# Substitutions in a minibinder against a CENP-V/GFA domain-containing protein

The target was a CENP-V/GFA domain-containing protein from Rhodobacterales.

Target sequence, possibly a single domain of the protein: MGDRQKIDGQCLCGAVQIAAVIDAPTLVACHCGMCQRQNGGPYISIMTEQAGTEASGPIKVFKSSDWAERAFCGTCGSTLWYGTLHDGARYLSSGLFPDAAGAPLTLEYFSDNCPQGYAFSGDHRRMTEAETIAAFTEGGEPGA

Starting sequence of the 64-residue minibinder: DHEEKRRLERTIEDLGRKHRRLYDLIIDTTSKADRKRYNAERRAAFKELQATKARLKEVREALQ

The predicted pose of the binder on its target:
Amino acid sequence: MGDRQKIDGQCLCGAVQIAAVIDAPTLVACHCGMCQRQNGGPYISIMTEQAGTEASGPIKVFKSSDWAERAFCGTCGSTLWYGTLHDGARYLSSGLFPDAAGAPLTLEYFSDNCPQGYAFSGDHRRMTEAETIAAFTEGGEPGA
Amino acid sequence: DHEEKRRLERTIEDLGRKHRRLYDLIIDTTSKADRKRYNAERRAAFKELQATKARLKEVREALQ
Repeated sequence: MGDRQKIDGQCLCGAVQIAAVIDAPTLVACHCGMCQRQNGGPYISIMTEQAGTEASGPIKVFKSSDWAERAFCGTCGSTLWYGTLHDGARYLSSGLFPDAAGAPLTLEYFSDNCPQGYAFSGDHRRMTEAETIAAFTEGGEPGA
Repeated sequence: DHEEKRRLERTIEDLGRKHRRLYDLIIDTTSKADRKRYNAERRAAFKELQATKARLKEVREALQ
């Protein structure tokens, strides 16, 4: 049983405010091509669910498909979340929260798509593209 | 009423934990059948969360 924690974050300019209540928040890093294209590197996020997230301010949403959305601040462009619409997962950008909400990196998605020039340290689980797709093909998409 | 409000708040907490537990199970399992079931249960938990939060909003407004 994790310790439930309220985390509060904001975009770069402060116009968007986000809060969530999460048991023992952890970071996941996604190396898929869409995440790399959007962010210039892996998308590092805290997974939560839509109903447990409160957000206010000038939020813009790009619906990349019938099942996925990507939100950003309409004023400064900061990434806010990647969301999967069928299961309500929201992968909140870790950088919205001071010190990434104290969350450890415990998981990488699409690890075999990480560019040659860098890697995260640590002994956490690394899922290949095939493993990531297999985990979520029947219900939703991971943070890609 | 105030008792319904507290019940709905507890339900939301329980569903949020269930949603996260199902995510963790999806990541850890190697069983294709279990993964399919966990994904479906996670979608169902989300639908129930949406409905419960909407009902709680109505109850809170009625108590104002």

No binding measurements enter this account, and every structure and outcome in it is a prediction.

1. The first round made the substitution N39F in the starting design, which served as the current lead. Binder Asn39, on helix 2, hydrogen-bonded to the backbone of target Ala135 and lay against target Gly139. Relative to the lead, the computed effect on binding was strongly negative. Phe39 could not be placed on the target with confidence, and the substitution was dropped. A phenyl ring cannot replace the hydrogen bond of an amide, and its bulk may have fitted poorly in this version of the interface.

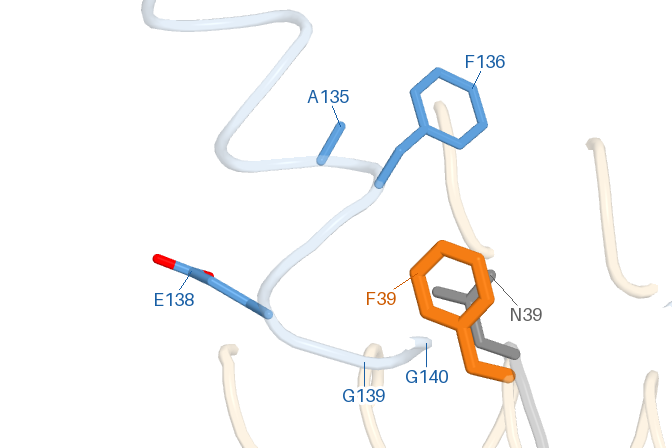
N39F is shown near target Ala135, Phe136, Glu138 and Gly139, with the old side chain in gray, the new one in orange and the target residues in blue. Throughout, dashed lines are the polar contacts of just the one model drawn; the text counts only contacts that most of the models share.

2. E61A changed a glutamate near the end of binder helix 2 that had no persistent contact with the target. The variant was predicted to bind about as tightly as the current lead. Alanine made no persistent contact either, which suggests that the position lay too far from the target to matter. Glu61 was retained.

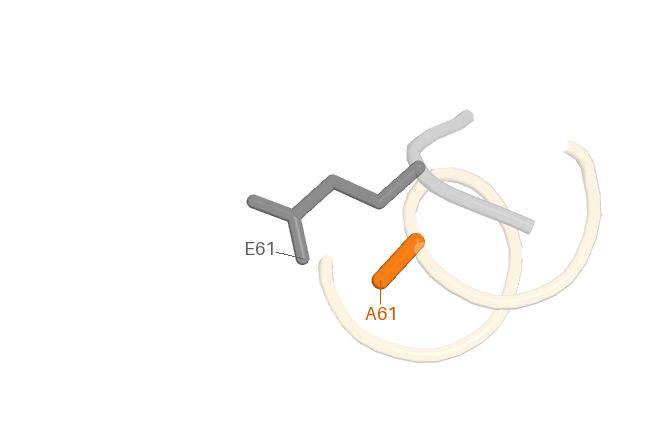
E61A is shown with no target residue near enough to be drawn.

3. I26V shortened binder Ile26, a helix 1 residue that rested against target Ala135 and Phe136. Placed in the current lead, it shifted predicted binding sharply for the worse. No reliable bound arrangement emerged, and Ile26 was kept. Valine has the same branching as isoleucine but is a carbon smaller, so the extra reach toward this nonpolar patch was probably important.

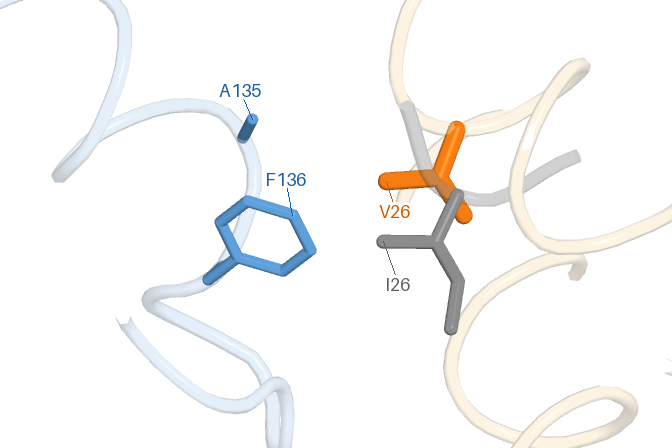
I26V is shown beside target Ala135 and Phe136.

4. L49V altered binder Leu49, which sat on helix 2 against target Glu49 and Ala51. The substitution seemed to enhance modelled affinity over the current lead. Val49 kept only the contact with Ala51. Elsewhere, binder Arg43 gained a salt bridge to target Glu138 and lost its hydrogen bond to the backbone of target Gly139, while binder Ile27 and Asn39 lost their packing against target Met127 and Gly139, respectively. The smaller side chain may have allowed the helices to settle differently on the target. This variant became the current lead.

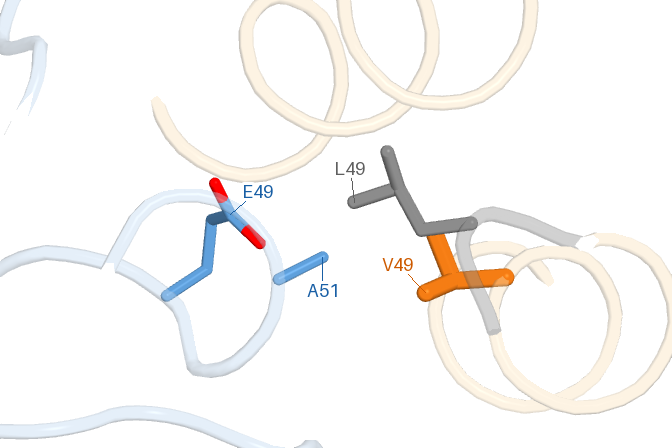
L49V is shown beside target Glu49 and Ala51.

5. N39F was next made in the Val49 background, where binder Asn39 still hydrogen-bonded to the backbone of target Ala135. With it, the binder was predicted to rank far below the current lead. Phe39 lay against target Phe136 and Gly139, binder Arg20 reached target Met47, and binder Asp28 formed a salt bridge with target Arg125. However, the hydrogen bond to Ala135 was gone, as were the links from binder Arg20, Ile26 and Arg43 to target Asp23, Ala135 and Glu138, respectively. Accommodating the ring apparently cost more than it returned, and Asn39 stayed.

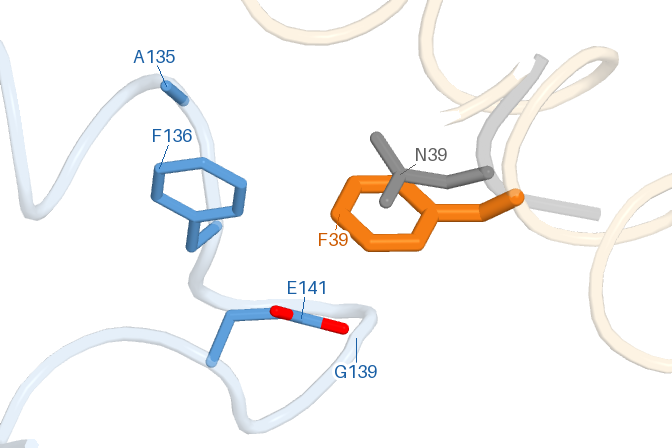
N39F is shown with target Ala135, Phe136, Gly139 and Glu141.

6. R43K exchanged one positive side chain for another on helix 2, where binder Arg43 touched target His86 and Asp87 and formed a salt bridge with target Glu138. Compared with the current lead, the computed result was negative for binding. Lys43 retained only the His86 contact. Charge alone was probably insufficient, since the longer arginine, with its broad guanidinium group, can span neighbours that lysine cannot. The substitution was not kept.

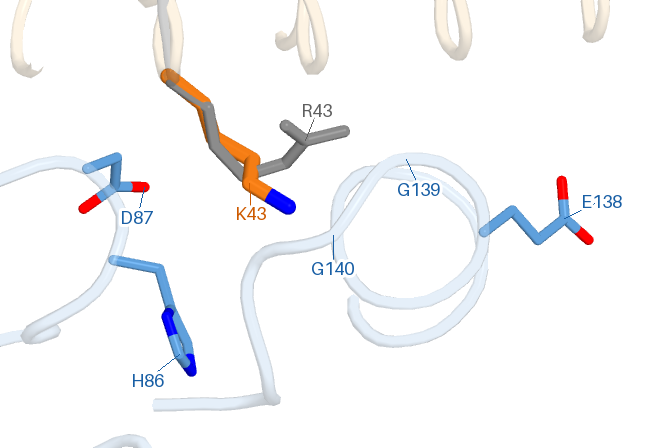
R43K is shown with target His86, Asp87, Glu138 and Gly139.

7. R17D reversed the charge of binder Arg17, which stood on helix 1 close to the similarly charged target Arg4. The resulting binder was expected to hold more loosely than the current lead. Asp17 did form a salt bridge with Arg4, but binder Arg20 lost its hydrogen bond to the backbone of target Asp23. Arg17 had paired with Asp23 in the starting design, so an acid here may have traded one unfavorable neighbour for another. Arg17 was retained.

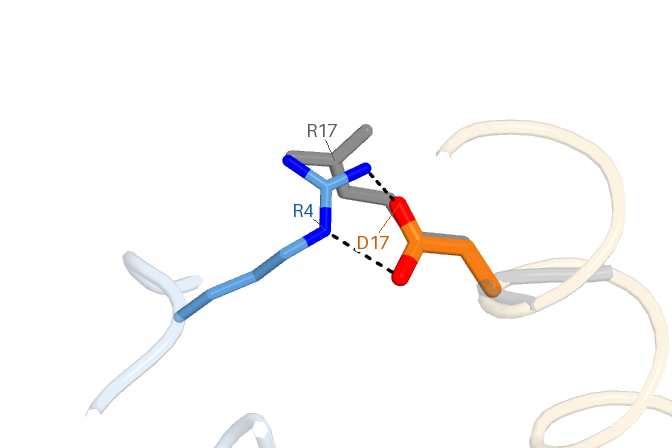
R17D is shown beside target Arg4.

8. G16K added a long, charged side chain at binder Gly16, a helix 1 position that only grazed target Glu49. In the current lead, it moved predicted binding a long way in the unfavorable direction. The model gave no dependable complex, and the substitution was discarded. One plausible reading is that the helix passed too close to the target here to leave room for lysine.

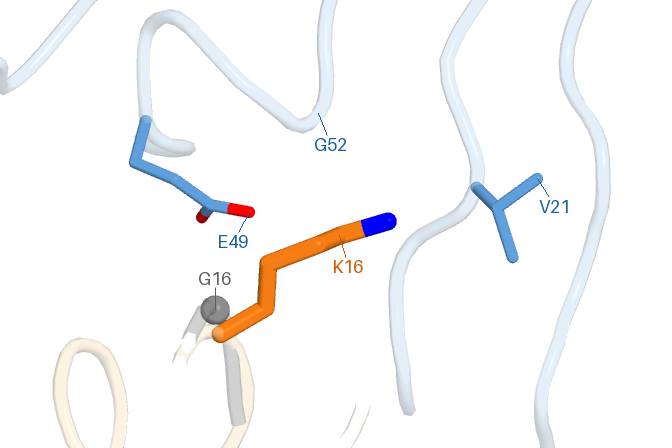
G16K is shown with target Val21, Glu49 and Gly52.

9. R20F replaced binder Arg20, which reached from helix 1 to hydrogen-bond with the backbone of target Asp23 and Ala24. It appeared to diminish computed affinity greatly relative to the current lead. The position of the variant on the target was uncertain. Phenylalanine has no side-chain donor for backbone carbonyls and is less flexible than arginine, and either property could have contributed. Arg20 remained.

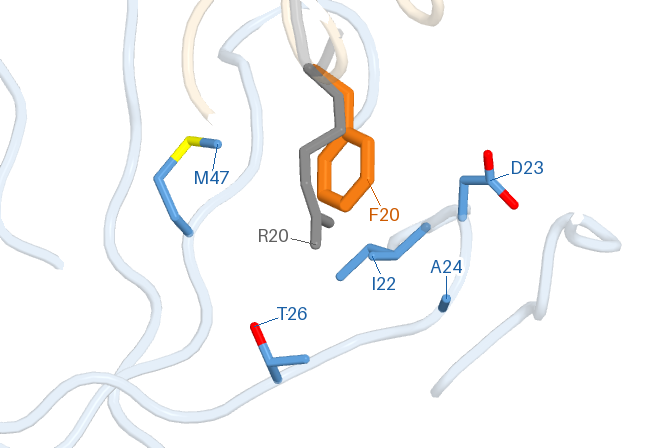
R20F is shown with the variant laid onto the earlier design's pose, near target Asp23, Ala24, Thr26 and Met47.

10. This round combined Y23M and N39F. Binder Tyr23, on helix 1, lay against target Met47 and Phe136 and hydrogen-bonded to target Tyr109, while binder Asn39 bonded to the backbone of target Ala135. With both substitutions, the binder was predicted to fall well below the current lead. Neither new side chain could be located reliably, and the pair was dropped. The loss of both polar groups may have mattered, but N39F alone had already been very damaging in this lead, so the role of Y23M remained unclear.

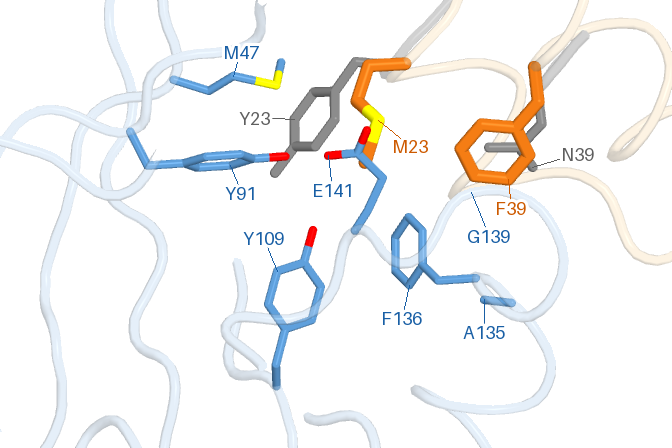
Y23M and N39F are shown with target Met47, Tyr109, Ala135, Phe136 and Gly139.

11. R35A truncated binder Arg35, which leaned on target Ala135 from the early part of helix 2. Against the current lead, the computed effect on binding was heavily negative. No well-defined complex was obtained, and the lead was unchanged. Alanine probably could not reach the target helix, although the substitution also removed a charge, and this round did not separate the two effects.

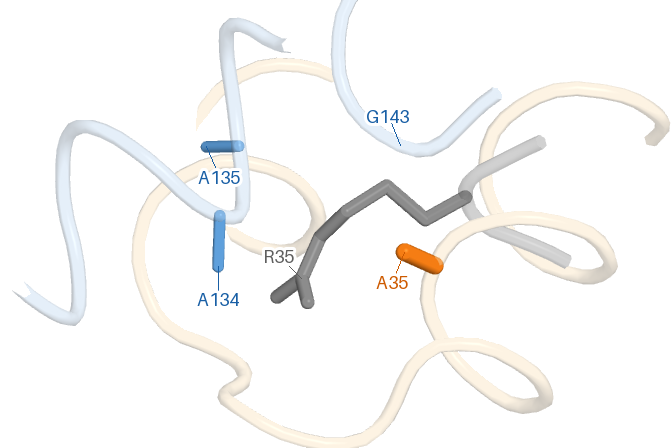
R35A is shown with target Ala134, Ala135 and Gly143.

12. R17W put a large aromatic residue in place of binder Arg17, the helix 1 neighbour of target Arg4. The variant was predicted to be a much looser binder than the current lead. Its contacts could not be assigned with confidence, and it was set aside. Both aspartate and tryptophan removed the apparent repulsion and fared worse, which suggests that a flexible, positive side chain suited the region between target Arg4 and Asp23.

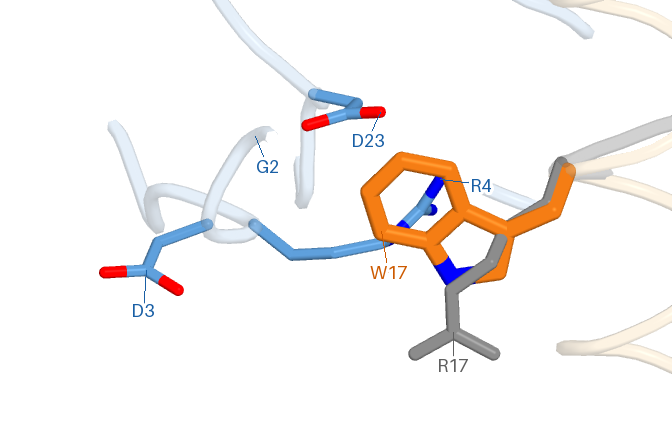
R17W is shown with the variant superimposed on the earlier design's pose, near target Asp3, Arg4 and Asp23.

13. R35M substituted a long, uncharged side chain for binder Arg35, at its contact with target Ala135. Introduced into the current lead, it shifted modelled binding very unfavorably. There was no trustworthy bound structure to inspect, and Arg35 was kept. Methionine preserves much of the reach that alanine lacks, so the two results together point to a need for the charge or hydrogen-bonding capacity of arginine. The Ala135 contact alone did not explain that need.

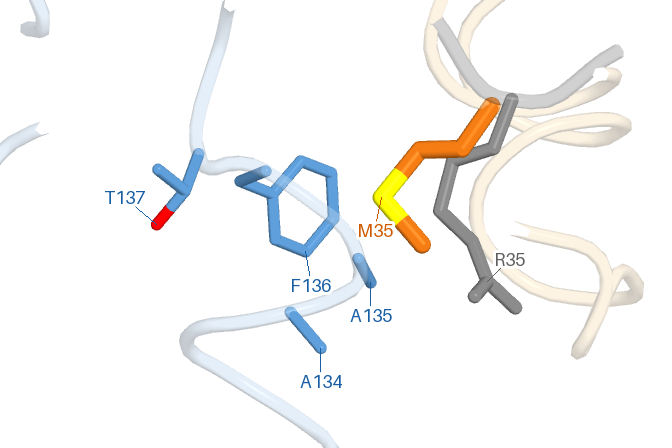
R35M is shown with the variant laid onto the earlier design's pose, near target Ala134, Ala135, Phe136 and Thr137.

14. Y23N and N39L were made together. They replaced binder Tyr23, which contacted target Met47, Tyr109 and Phe136, and binder Asn39, which bonded to the backbone of target Ala135. The pair seemed to reduce predicted affinity severely compared with the current lead. The variant found no convincing placement and was not kept. Asparagine may have been too short and polar for the surface around Phe136, and leucine could not supply the side-chain hydrogen bond, but neither substitution was tested alone.

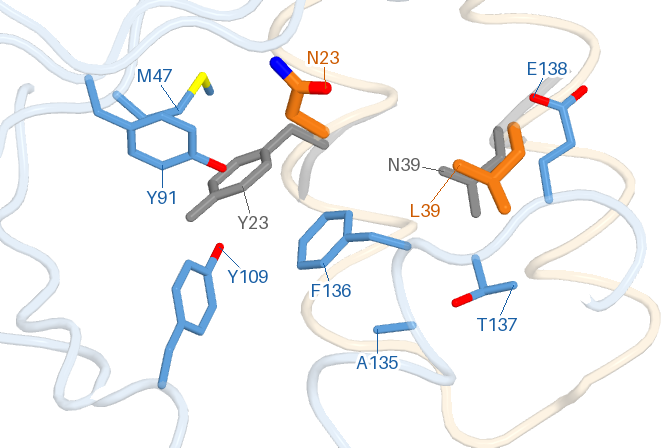
Y23N and N39L are shown with the variant overlaid on the earlier design's pose, near target Met47, Tyr109, Ala135 and Phe136.

15. H19N and Y23M changed adjacent turns of helix 1. Binder His19 touched target Glu49 and Ala89 and hydrogen-bonded to the backbone of target Asp87, while binder Tyr23 engaged target Met47, Tyr109 and Phe136. With this pair, the binder was predicted to rank above the current lead. Asn19 kept only the Glu49 contact, and Met23 only that with Phe136. Binder Ile12 now met target Ala51, and binder Arg20 and Ile27 met target Met47. Arg20 lost its bond to the backbone of target Asp23, and binder Arg43 lost its packing against target Asp87 and its salt bridge to target Glu138. The smaller side chains may have let other parts of helix 1 approach the target, though the gain could not be assigned to either alone. Both were carried forward with Val49.

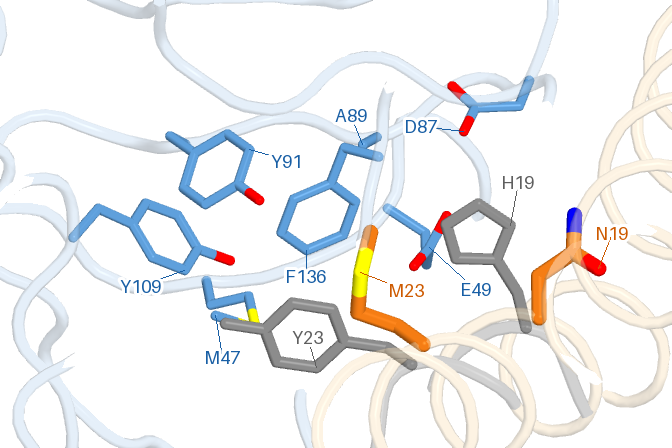
H19N and Y23M are shown with target Met47, Glu49, Asp87, Ala89, Tyr109 and Phe136.

16. N39F was made in this new background, where binder Asn39 rested against target Gly139. Relative to the current lead, the computed outcome was positive for binding. Phe39 contacted target Phe136, Glu138 and Gly139, and binder Lys36, Arg43 and Lys53 gained packing against target Glu138, Asp87 and Ala51, respectively. Unlike in the earlier leads, Asn39 had no hydrogen bond to target Ala135 to give up, so the ring may have added contact surface at little cost. This variant differed from that of round 10 only by H19N, indicating that Asn19 was important when Met23 and Phe39 were both present. It became the current lead.

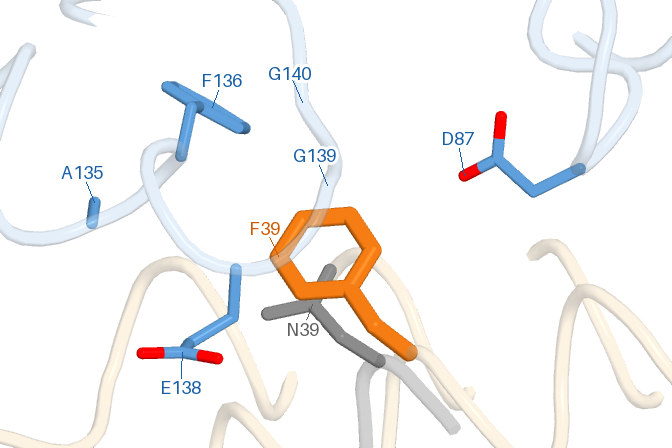
N39F is shown with target Asp87, Ala135, Phe136, Glu138 and Gly139.

17. I27S introduced a small polar residue near the end of helix 1. Binder Ile27 nestled against target Met47 and Leu107, and its backbone hydrogen-bonded to target Arg125. The variant was expected to bind far more weakly than the current lead. No secure binding arrangement was found, and Ile27 was retained. Serine could in principle keep the backbone bond, so the loss of hydrophobic bulk was the more likely cause.

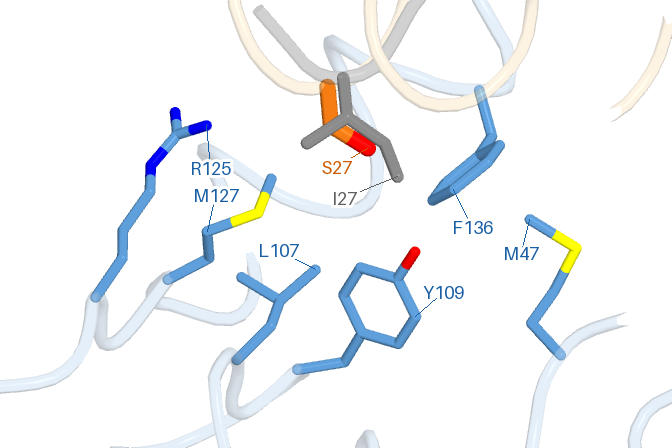
I27S is shown with target Met47, Leu107, Tyr109, Arg125 and Met127.

18. K53R altered binder Lys53 on helix 2, which hydrogen-bonded to the backbone of target Gln50 and lay against target Ala51. Placed in the current lead, it caused a large unfavorable shift in predicted binding. Arg53 merely brushed Gln50 and reproduced neither interaction. Since the charge was unchanged, the compact amine of lysine probably fitted this loop better than a guanidinium group did. Lys53 stayed.

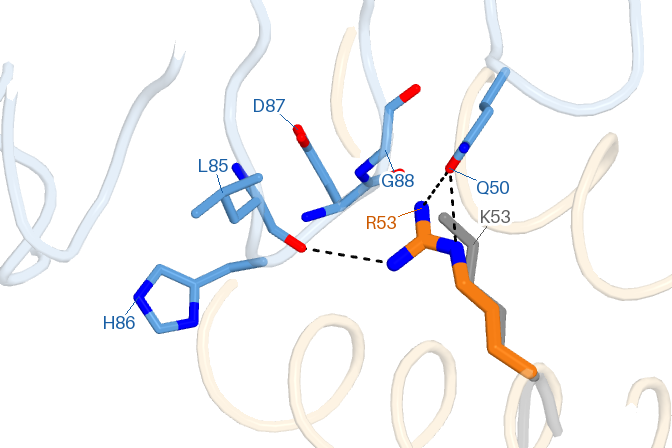
K53R is shown with the old binder laid onto the new pose, near target Gln50, Leu85, His86, Asp87 and Gly88.

19. I27Q and K53G were combined. Binder Ile27 contacted target Met47, Leu107 and Arg125, and binder Lys53 contacted target Gln50 and Ala51. With these substitutions, the binder was predicted to rank far beneath the current lead. The complex was too uncertain for new contacts to be read, and neither substitution was kept. Glutamine, like serine, may have been too polar for position 27, while glycine removed the lysine side chain and tends to destabilize helices. Their separate contributions were not resolved.

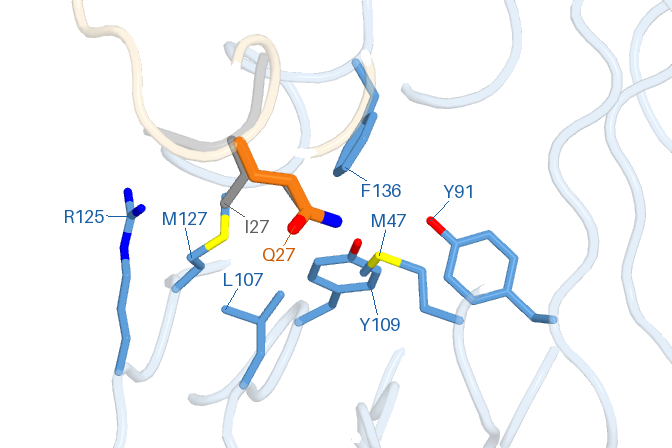
I27Q is shown with the variant laid onto the earlier design's pose, near target Met47, Leu107, Tyr109 and Arg125.

The best design overall was that of round 16, which carried H19N, Y23M, N39F and L49V. It was predicted to bind far better than the starting design, and its interface was modelled with confidence.

Final sequence: DHEEKRRLERTIEDLGRKNRRLMDLIIDTTSKADRKRYFAERRAAFKEVQATKARLKEVREALQ

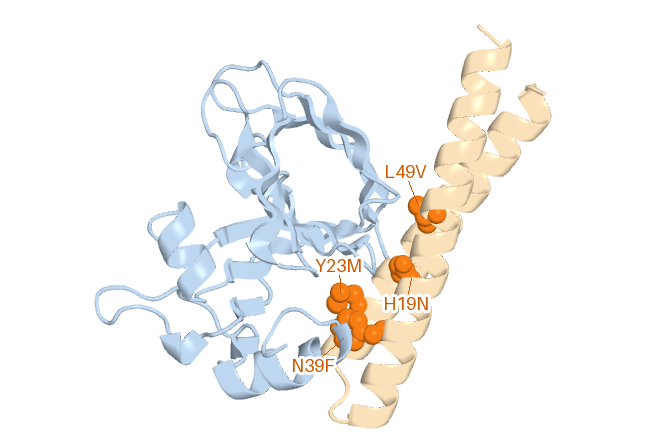
The whole final complex is shown with the target in pale blue, the binder in pale orange and the side chains that differ from the start as orange spheres.

The predictions favored a binder that presented well-fitted hydrophobic side chains to the target surface formed by Met47, Leu107 and Phe136. Binder Met23, Ile26 and Phe39 gathered around Phe136, while binder Ile27 covered Met47 and Leu107. Isoleucine was preferred to the shorter valine at position 26 and to the polar serine at position 27. Smaller residues were favored elsewhere in the binder, namely Val49 against target Ala51, and Asn19 and Met23 as a pair. Phenylalanine at binder position 39 was favored only once that pair was present.

Around this patch, the predictions favored particular basic residues on the binder: Arg17 near target Asp23, Arg20 within reach of the target backbone, Arg35 at target Ala135, Arg43 at target His86 and Asp87, and Lys53 at target Gln50 and Ala51. The final interface also included salt bridges from binder Glu13 to target Arg4 and from binder Arg42 to target Glu49 and Asp87, along with the packing of binder Phe46 against target Gln50 and the loop from His86 to Gly88, although these positions were never varied. The changes to avoid, on the computed evidence, were a long side chain such as lysine at binder position 16, an acid or a large ring at 17, a phenyl ring at 20, loss of the arginine at 35, and exchanges between lysine and arginine at 43 and 53.